User: How can a nanobody grip a site where nonpolar helical side chains lie beside lysines, arginines and polar loops? The target is the thiosulfate sulfurtransferase PspE from Photobacterium.

Target sequence: MKPVLKYGLFIATLSLSVMTSTCYAKNVSVQQFWQLQQQQPNVIIDVRTAAEFNDGHLYSAINIPYQQIATIVTHYPDKAQPILLYCKSGRRAEIAATALEKLGYTAIYNGLNYKKLKSAQPLPTP

Starting nanobody: QWQLVESGGGLVQAGGSLRLSCTASGFTVSRGVNAWYRQTAGNEREWVAFIFKKDLTVYAKSVKGRFTISRDNAKNTVYLQMNSLKPEDTAVYYCATLFDDPDGDDDEHWGQGTPVTVSS

Backbone model:
Amino acid sequence: MKPVLKYGLFIATLSLSVMTSTCYAKNVSVQQFWQLQQQQPNVIIDVRTAAEFNDGHLYSAINIPYQQIATIVTHYPDKAQPILLYCKSGRRAEIAATALEKLGYTAIYNGLNYKKLKSAQPLPTP
Amino acid sequence: QWQLVESGGGLVQAGGSLRLSCTASGFTVSRGVNAWYRQTAGNEREWVAFIFKKDLTVYAKSVKGRFTISRDNAKNTVYLQMNSLKPEDTAVYYCATLFDDPDGDDDEHWGQGTPVTVSS
Repeated sequence: MKPVLKYGLFIATLSLSVMTSTCYAKNVSVQQFWQLQQQQPNVIIDVRTAAEFNDGHLYSAINIPYQQIATIVTHYPDKAQPILLYCKSGRRAEIAATALEKLGYTAIYNGLNYKKLKSAQPLPTP
Repeated sequence: QWQLVESGGGLVQAGGSLRLSCTASGFTVSRGVNAWYRQTAGNEREWVAFIFKKDLTVYAKSVKGRFTISRDNAKNTVYLQMNSLKPEDTAVYYCATLFDDPDGDDDEHWGQGTPVTVSS
């Protein structure tokens, strides 16, 4: 059993693996939002208030008000999980996207405006 | 009735520091997200820094590493420590508390602004 030599080599290789940039948050058009949603497993997060969400929301969206966005680490601990965001006008979603970047999420897409997204929402897939 | 009052702005030379303060009355700053924005003439307000519940802080790229947002809940006050100031940091600085509000338009409390001028 030779643990000391192996640990030294592993430390050096781990250092090289952390060079990747993690800044991936971006604003997307309504069309891009729905294309991304349909291309892969994802989560849609409505960062509006619970009252706004209960009054109407995108198909399959979950509600995490933007002030509470840090709780996402409990819900979706996989930082590679694609996350699609929206709010009323886009401001709250931009702030939430920046917080998600700081928390280490690498695939963040801001769809901005609920009403525009809702008006172009595809029919639910079976 | 609520108020947010900014102070600590002024004229400073490039490379200098300022500390902005924002004191709330009529509400508690910790019940919302606290933010600093800035505005240059003829432009929209741009966000500078946010502090979320549990003290998660985020910064605009242009100020990261130079500015620090903090909050003293006992004094009901939010701060912006601005170091290594550049002429492009010249703006009117606004503090804000941003709440959940079903109506949206009533979910923001804004200060009146404090001007900061950074000379070359």

Advisor: It has to cover nonpolar surface without burying charges or hydrogen-bonding groups that lack partners. All structures and effects on binding described here are computed, not measured in a laboratory. Numbering is sequential along each chain rather than by an antibody scheme. Each round changes the best nanobody so far, called the parent.

User: What does Asp100→Thr in CDR3 do?

Advisor: The starting design has no reliable placement on the target, so Asp100 has no assignable contacts. Predicted affinity rises sharply, and this becomes the parent. Thr100 rests against target Thr49 and Arg92. A small neutral side chain is probably easier to bury there than a carboxylate, even beside an arginine.

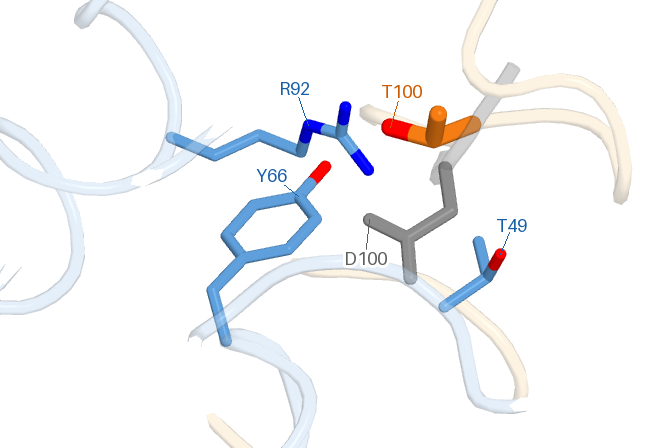
Asp100→Thr, with the old binder laid onto the new pose, the old side chain gray, the new one orange, and target Thr49, Tyr66 and Arg92 blue. In every panel, a dashed line is a polar contact in that particular model; only those that persist from model to model count as bonds in the text.

User: And Phe50→Asp in CDR2?

Advisor: Phe50 lies against Ile95 on a target helix. The change is computed to be strongly unfavorable, so the parent stays. No convincing pose remains, probably because a charge cannot replace a ring against nonpolar surface.

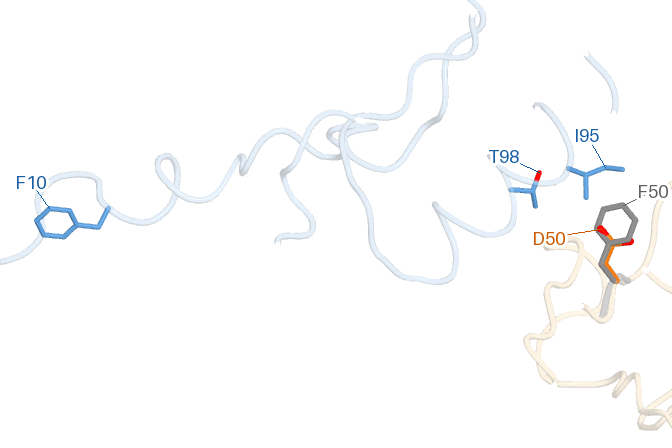
Phe50→Asp, with target Phe10, Ile95 and Thr98.

User: What about Asp105→Glu in CDR3?

Advisor: Asp105 forms a salt bridge with target Lys88. The variant ranks about level and is not kept. Glu105 makes the same bridge, suggesting that the loop can absorb an extra methylene.

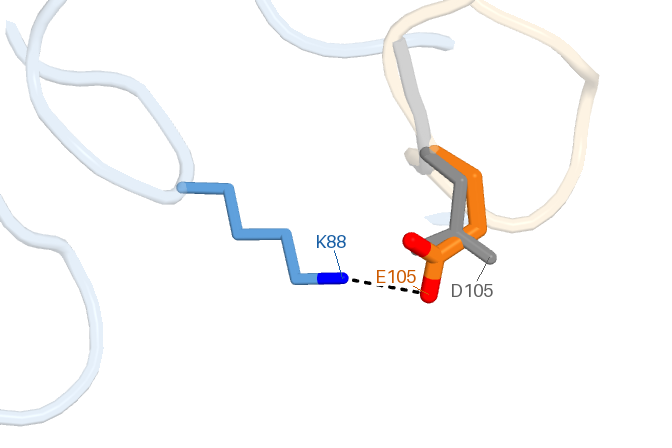
Asp105→Glu, with target Lys88.

User: Suppose Thr100→Asp accompanies Asp105→Glu?

Advisor: Thr100 contacts target Thr49 and Arg92, while Asp105 pairs with target Lys88. Predicted affinity falls steeply, and both changes are dropped. The nanobody shifts: Asp100 only grazes target Gln67 and Gln68, Glu105 has no stable partner, and CDR2 Lys53 loses its backbone hydrogen bond with target Gln67. Since Glu105 alone is tolerated, Asp100 is the likely cause.

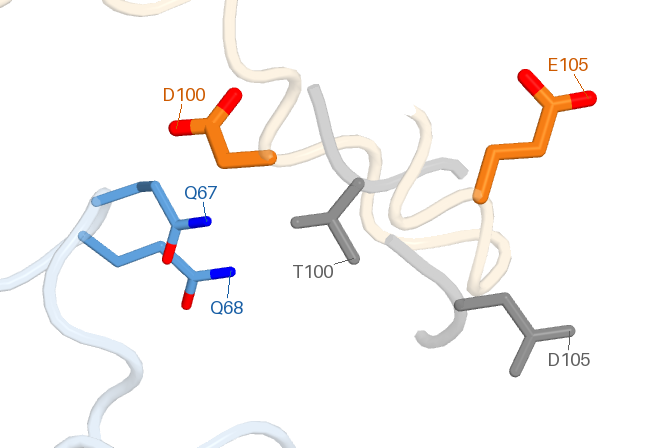
Thr100→Asp and Asp105→Glu, with target Gln67 and Gln68 and the old binder laid onto the new pose.

User: How do Phe52→His and Asp105→Arg fare?

Advisor: Phe52 in CDR2 sits against target Ile69, Ile95 and Ala99, and Asp105 bridges to target Lys88. The pair ranks far lower and is discarded. The nanobody can no longer be placed with confidence. Histidine may be too polar for that patch, and arginine may repel the lysine, but their effects cannot be separated.

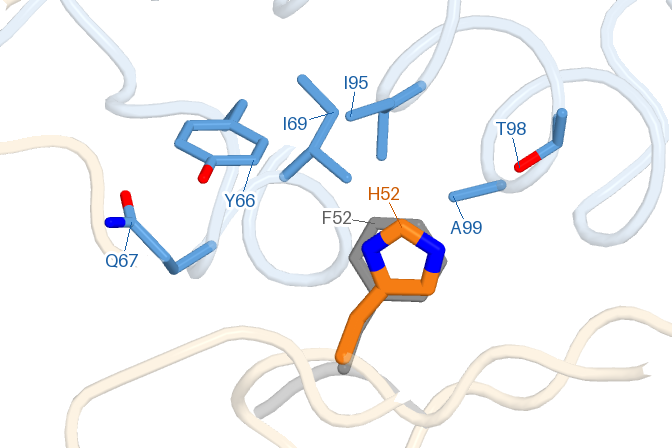
Phe52→His laid onto the earlier pose, with target residues including Ile69, Ile95 and Ala99.

User: What happens with Lys54→Gly and Tyr59→Glu in CDR2?

Advisor: Lys54 leans on target Ala70 and Thr71, while Tyr59 has no consistent contact. Together the changes are predicted to improve binding, giving a new parent. Gly54 has no stable partner, and Glu59 brushes target Lys102. Binder Trp47 and Phe50 now reach target Thr98, and the backbone of binder Gly104 hydrogen-bonds to target Arg92, although binder Lys53 leaves target Gln68. A more flexible turn or attraction to the lysine could help, but neither change is isolated.

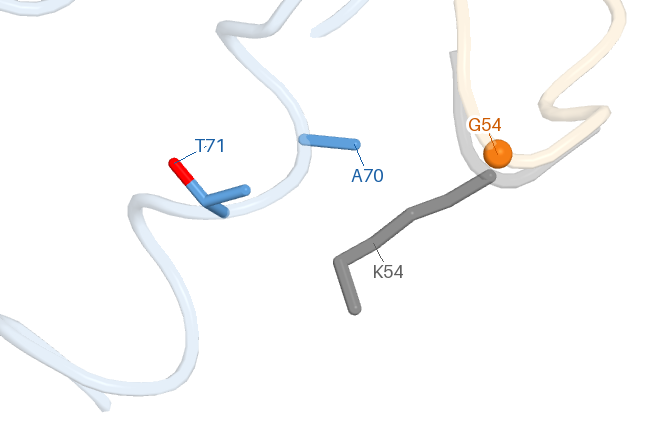
Lys54→Gly, with target Ala70 and Thr71.

User: And Thr100→Ser with Gly104→Lys in CDR3?

Advisor: Both old residues meet target Arg92, Thr100 by packing and Gly104 through its backbone. Predicted affinity is essentially unchanged, and the parent stands. Ser100 keeps the packing, but Lys104 makes no lasting contact. Binder Pro102 loses its backbone hydrogen bond to target Thr49, and binder Asp105 its salt bridge, so these polar links appear dispensable.

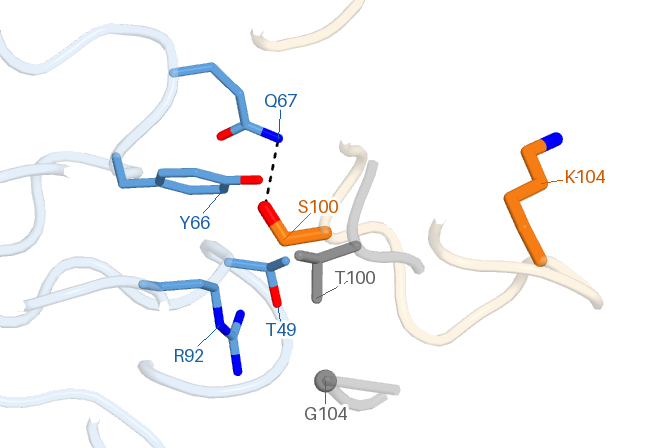
Thr100→Ser and Gly104→Lys, with target Thr49, Tyr66, Gln67 and Arg92 and the old binder laid onto the new pose.

User: What about Glu59→Tyr with Thr100→Trp?

Advisor: Glu59 lightly touches target Lys102, and Thr100 rests on target Arg92. This round is predicted to impair binding severely and is not carried forward. No reliable pose emerges. An earlier parent holds its pose with Tyr59, so the bulk of tryptophan is the likelier problem.

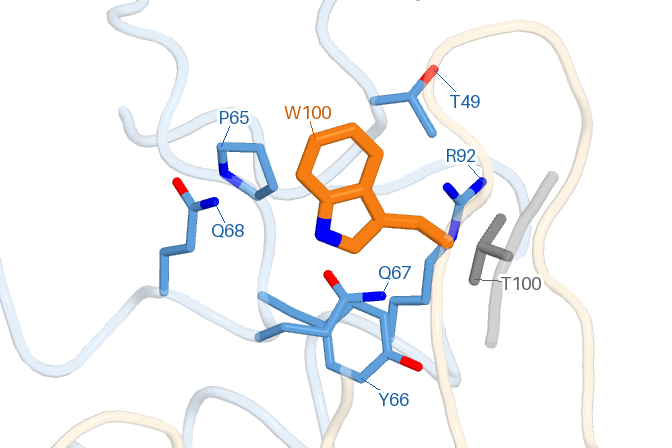
Thr100→Trp, with target residues including Thr49, Tyr66 and Arg92.

User: What does Leu98→Phe do in CDR3?

Advisor: The Leu98 backbone hydrogen-bonds to target Tyr66. The variant ranks lower, so leucine stays. Phe98 keeps that bond and adds packing against target Arg91 and Ile95. Binder Glu59 and Asp106 gain salt bridges to target Lys102 and Arg92 respectively, while binder Gly104 loses its hydrogen bond. These contacts do not readily explain the decline.

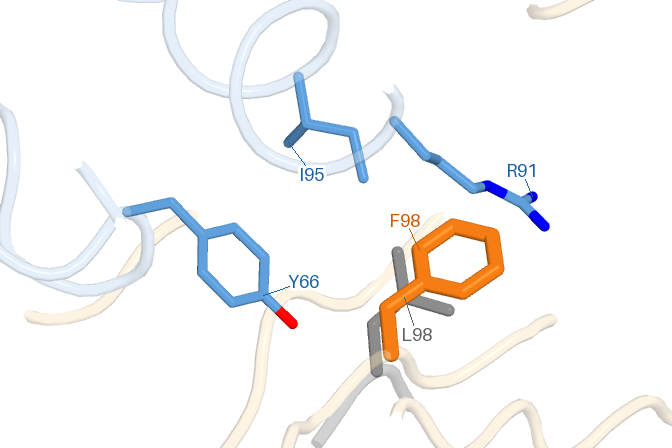
Leu98→Phe, with target Tyr66, Arg91 and Ile95.

User: How about Val33→Ala in CDR1 with Leu56→Phe in CDR2?

Advisor: Val33 sits against target Tyr66 and Gln67, and Leu56 against target Ala70, Ala99 and Leu103. The combination is computed to be highly unfavorable and is set aside. Ala33 retains only Gln67, while Phe56 trades Ala70 for target Lys102. The pose shifts, separating binder Phe52 from target Ile95 and breaking the backbone bond of binder Lys53. Either lost bulk at 33 or added bulk at 56 could spoil the fit.

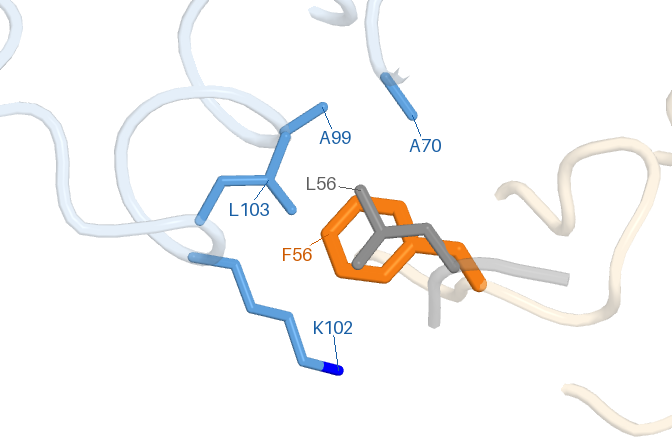
Leu56→Phe, with target Ala70, Ala99, Lys102 and Leu103.

User: And Phe50→Val with Asp106→Arg?

Advisor: Phe50 covers target Ile95 and Thr98, while Asp106 in CDR3 skims target Arg91. Predicted affinity falls a long way, leaving the parent in place. Val50 reaches only Ile95, Arg106 finds no steady partner, and the nanobody moves so that framework Trp47 meets target Glu94 and Ile95. Valine may be too small to replace the ring, though placing arginine near a target arginine could also hurt.

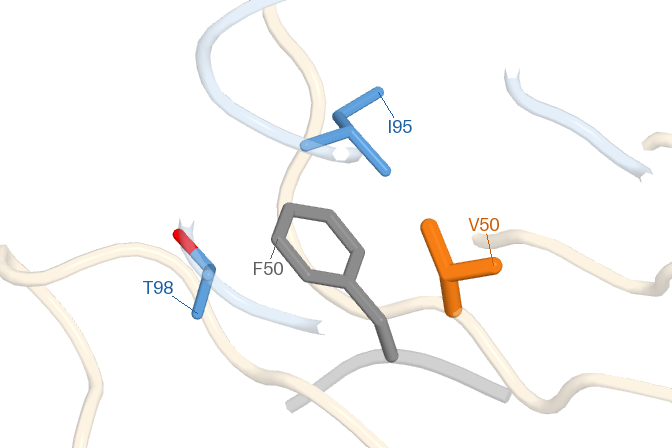
Phe50→Val, with target Ile95 and Thr98.

User: What about Leu56→His alone?

Advisor: Leu56 spans target Ala70, Ala99 and Leu103. Histidine is predicted to impair binding and is not adopted. It keeps only Ala70. Elsewhere, binder Glu59 gains a bridge to target Lys102 and binder Gly104 loses its hydrogen bond. A flat, polar ring probably fits this aliphatic patch less well than leucine.

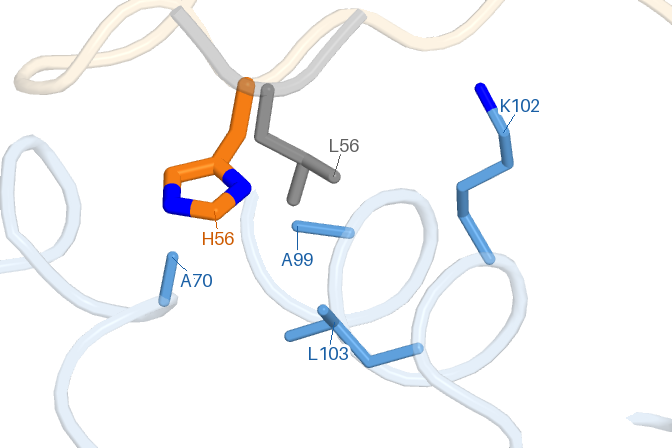
Leu56→His, with target Ala70, Ala99, Lys102 and Leu103.

User: What follows from Phe99→Met and Glu108→Gly in CDR3?

Advisor: Phe99 just grazes target Tyr66, and Glu108 forms a salt bridge with target Arg91. The computed effect is about neutral, and the parent remains. Met99 keeps the light touch, but Gly108 loses the bridge, and the polar links from binder Pro102, Gly104 and Asp105 also go. Such bonds may add little because water competes for the same groups.

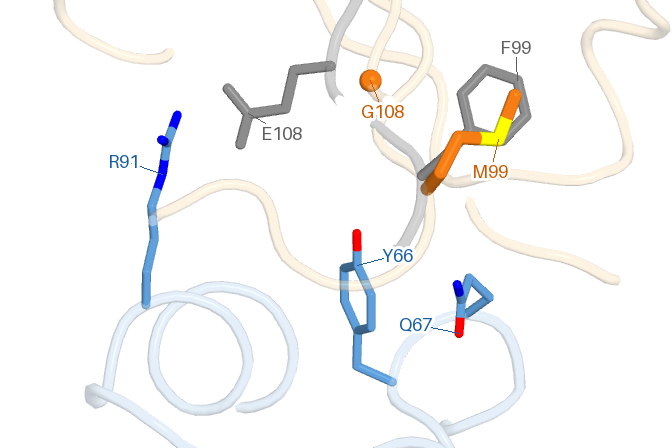
Phe99→Met and Glu108→Gly, with target Tyr66, Gln67 and Arg91.

User: And Phe50→Glu with Asp101→Met?

Advisor: Phe50 lies across target Ile95 and Thr98, and Asp101 in CDR3 has a marginal contact with target Thr49. The design ranks far lower and is dropped. In a shifted pose, Glu50 packs against and hydrogen-bonds to target Tyr66, Met101 has no stable contact, and binder Val33, Phe52 and Lys53 lose interactions. Losing the ring is the likely cause, as with Asp50, though Met101 may contribute.

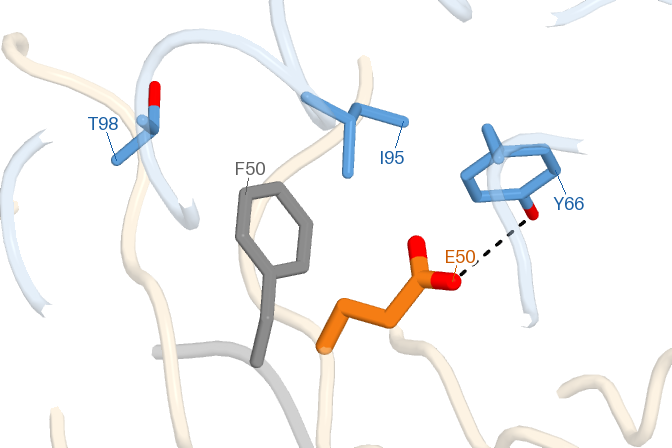
Phe50→Glu, with target Tyr66, Ile95 and Thr98.

User: What does Asp103→Ser do?

Advisor: This CDR3 aspartate only brushes target Glu52 and Lys88. Predicted affinity hardly moves, so Asp103 stays. Serine makes the same faint contacts, suggesting that the charge matters little here.

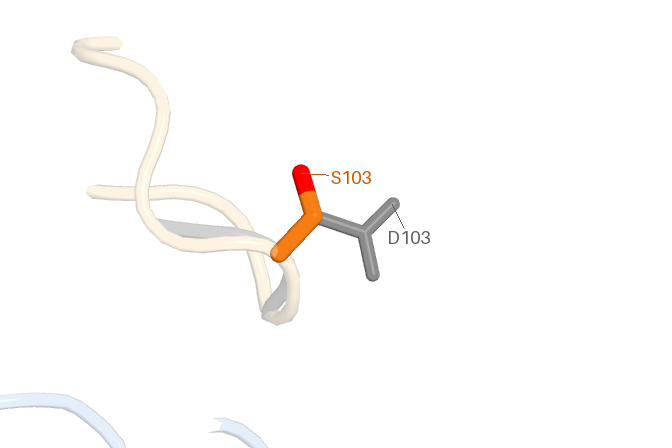
Asp103→Ser, with no target residue close enough to be drawn.

User: How do Thr100→Tyr and Gly104→Leu fare?

Advisor: Thr100 packs against target Arg92, to which the Gly104 backbone hydrogen-bonds. The pair is computed to be unfavorable and is not kept. Tyr100 still meets Arg92, Leu104 has no lasting contact, and binder Pro102 loses its bond to target Thr49. The Ser100 and Lys104 variant loses those bonds without penalty, so tyrosine's size is a plausible cause, though leucine cannot be excluded.

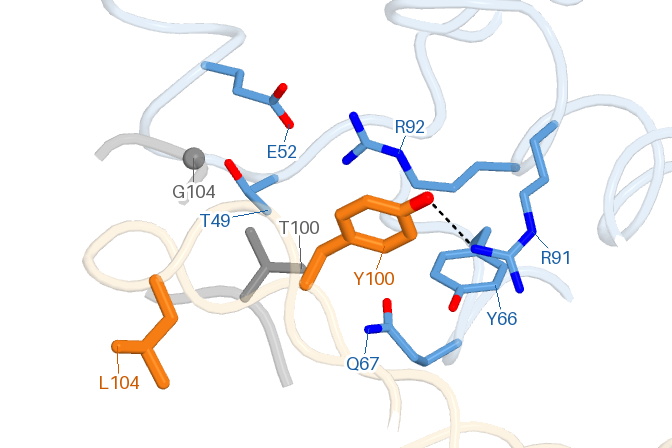
Thr100→Tyr and Gly104→Leu, with target residues including Thr49, Tyr66 and Arg92.

User: What about Asp105→Glu on the current parent?

Advisor: Asp105 still pairs with target Lys88. The variant again ranks about the same and is not adopted. Glu105 preserves the bridge, so either acid seems to serve.

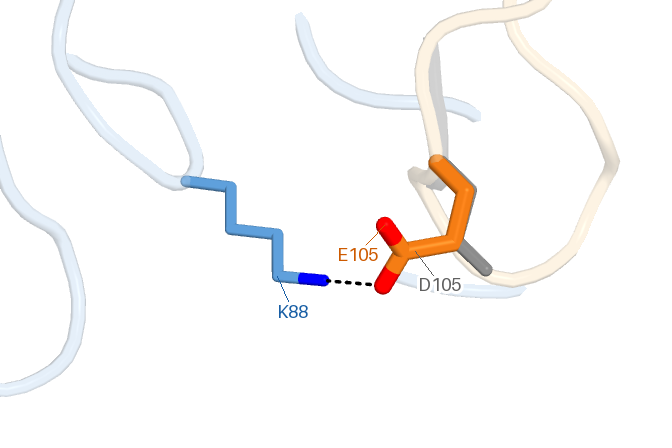
Asp105→Glu, with target Lys88.

User: And Leu98→Trp with Asp106→Tyr?

Advisor: Leu98 bonds through its backbone to target Tyr66, and Asp106 lightly touches target Arg91. Predicted affinity falls, and the parent stays. The pose shifts, with both new rings against target Gln67 and Tyr106 hydrogen-bonding to target Gln68. The backbone bond at 98 is gone, and binder Val33, Phe50 and Phe52 lose target Tyr66, Thr98 and Ile95 respectively. Either ring might push the nanobody out of position.

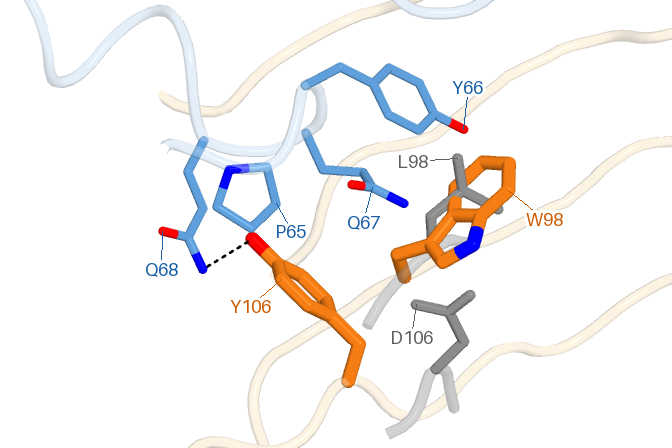
Leu98→Trp and Asp106→Tyr, with target Pro65, Tyr66, Gln67 and Gln68 and the old binder laid onto the new pose.

User: Which design is best overall?

Advisor: The one carrying Asp100→Thr, Lys54→Gly and Tyr59→Glu. It ranks far higher than the start, and its interface is predicted with moderate confidence.

Final nanobody: QWQLVESGGGLVQAGGSLRLSCTASGFTVSRGVNAWYRQTAGNEREWVAFIFKGDLTVEAKSVKGRFTISRDNAKNTVYLQMNSLKPEDTAVYYCATLFTDPDGDDDEHWGQGTPVTVSS

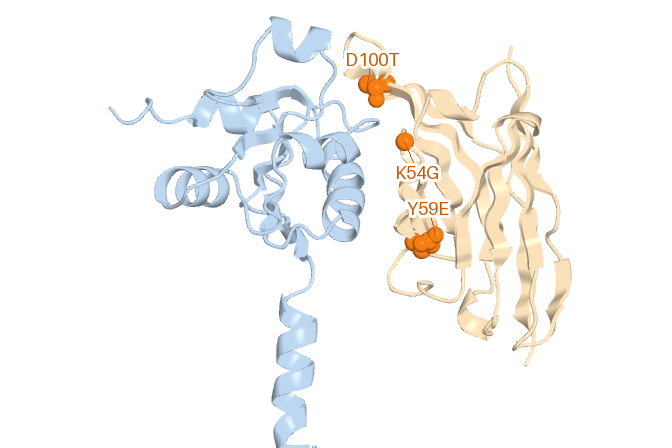
The final complex, with the target pale blue, the binder pale orange and side chains that differ from the start as orange spheres.

User: What does this target want from a binder?

Advisor: The predictions favor a nonpolar CDR2 face, with Phe50, Phe52 and Leu56 covering the target's helical patch around Ile69, Ile95, Ala99 and Leu103. Single changes support the ring at 50 and leucine at 56, while the case for Phe52 rests on a paired change. Alongside, binder Val33 and the backbones of Lys53 and Leu98 hold the target loop at Tyr66 and Gln67.

They also favor a small neutral residue, threonine or serine, at binder position 100 against target Arg92, and Gly54 with Glu59 as a pair. The CDR3 salt bridges to target Lys88 and Arg91 appear less important, since they can vanish with little predicted cost.

On this evidence, avoid acids at binder positions 50 and 100, histidine at 56, and aromatic rings at 98 and probably 100. Be wary too of new contacts that come with a shifted pose, because every such variant here gives up some of the parent's packing and ranks lower.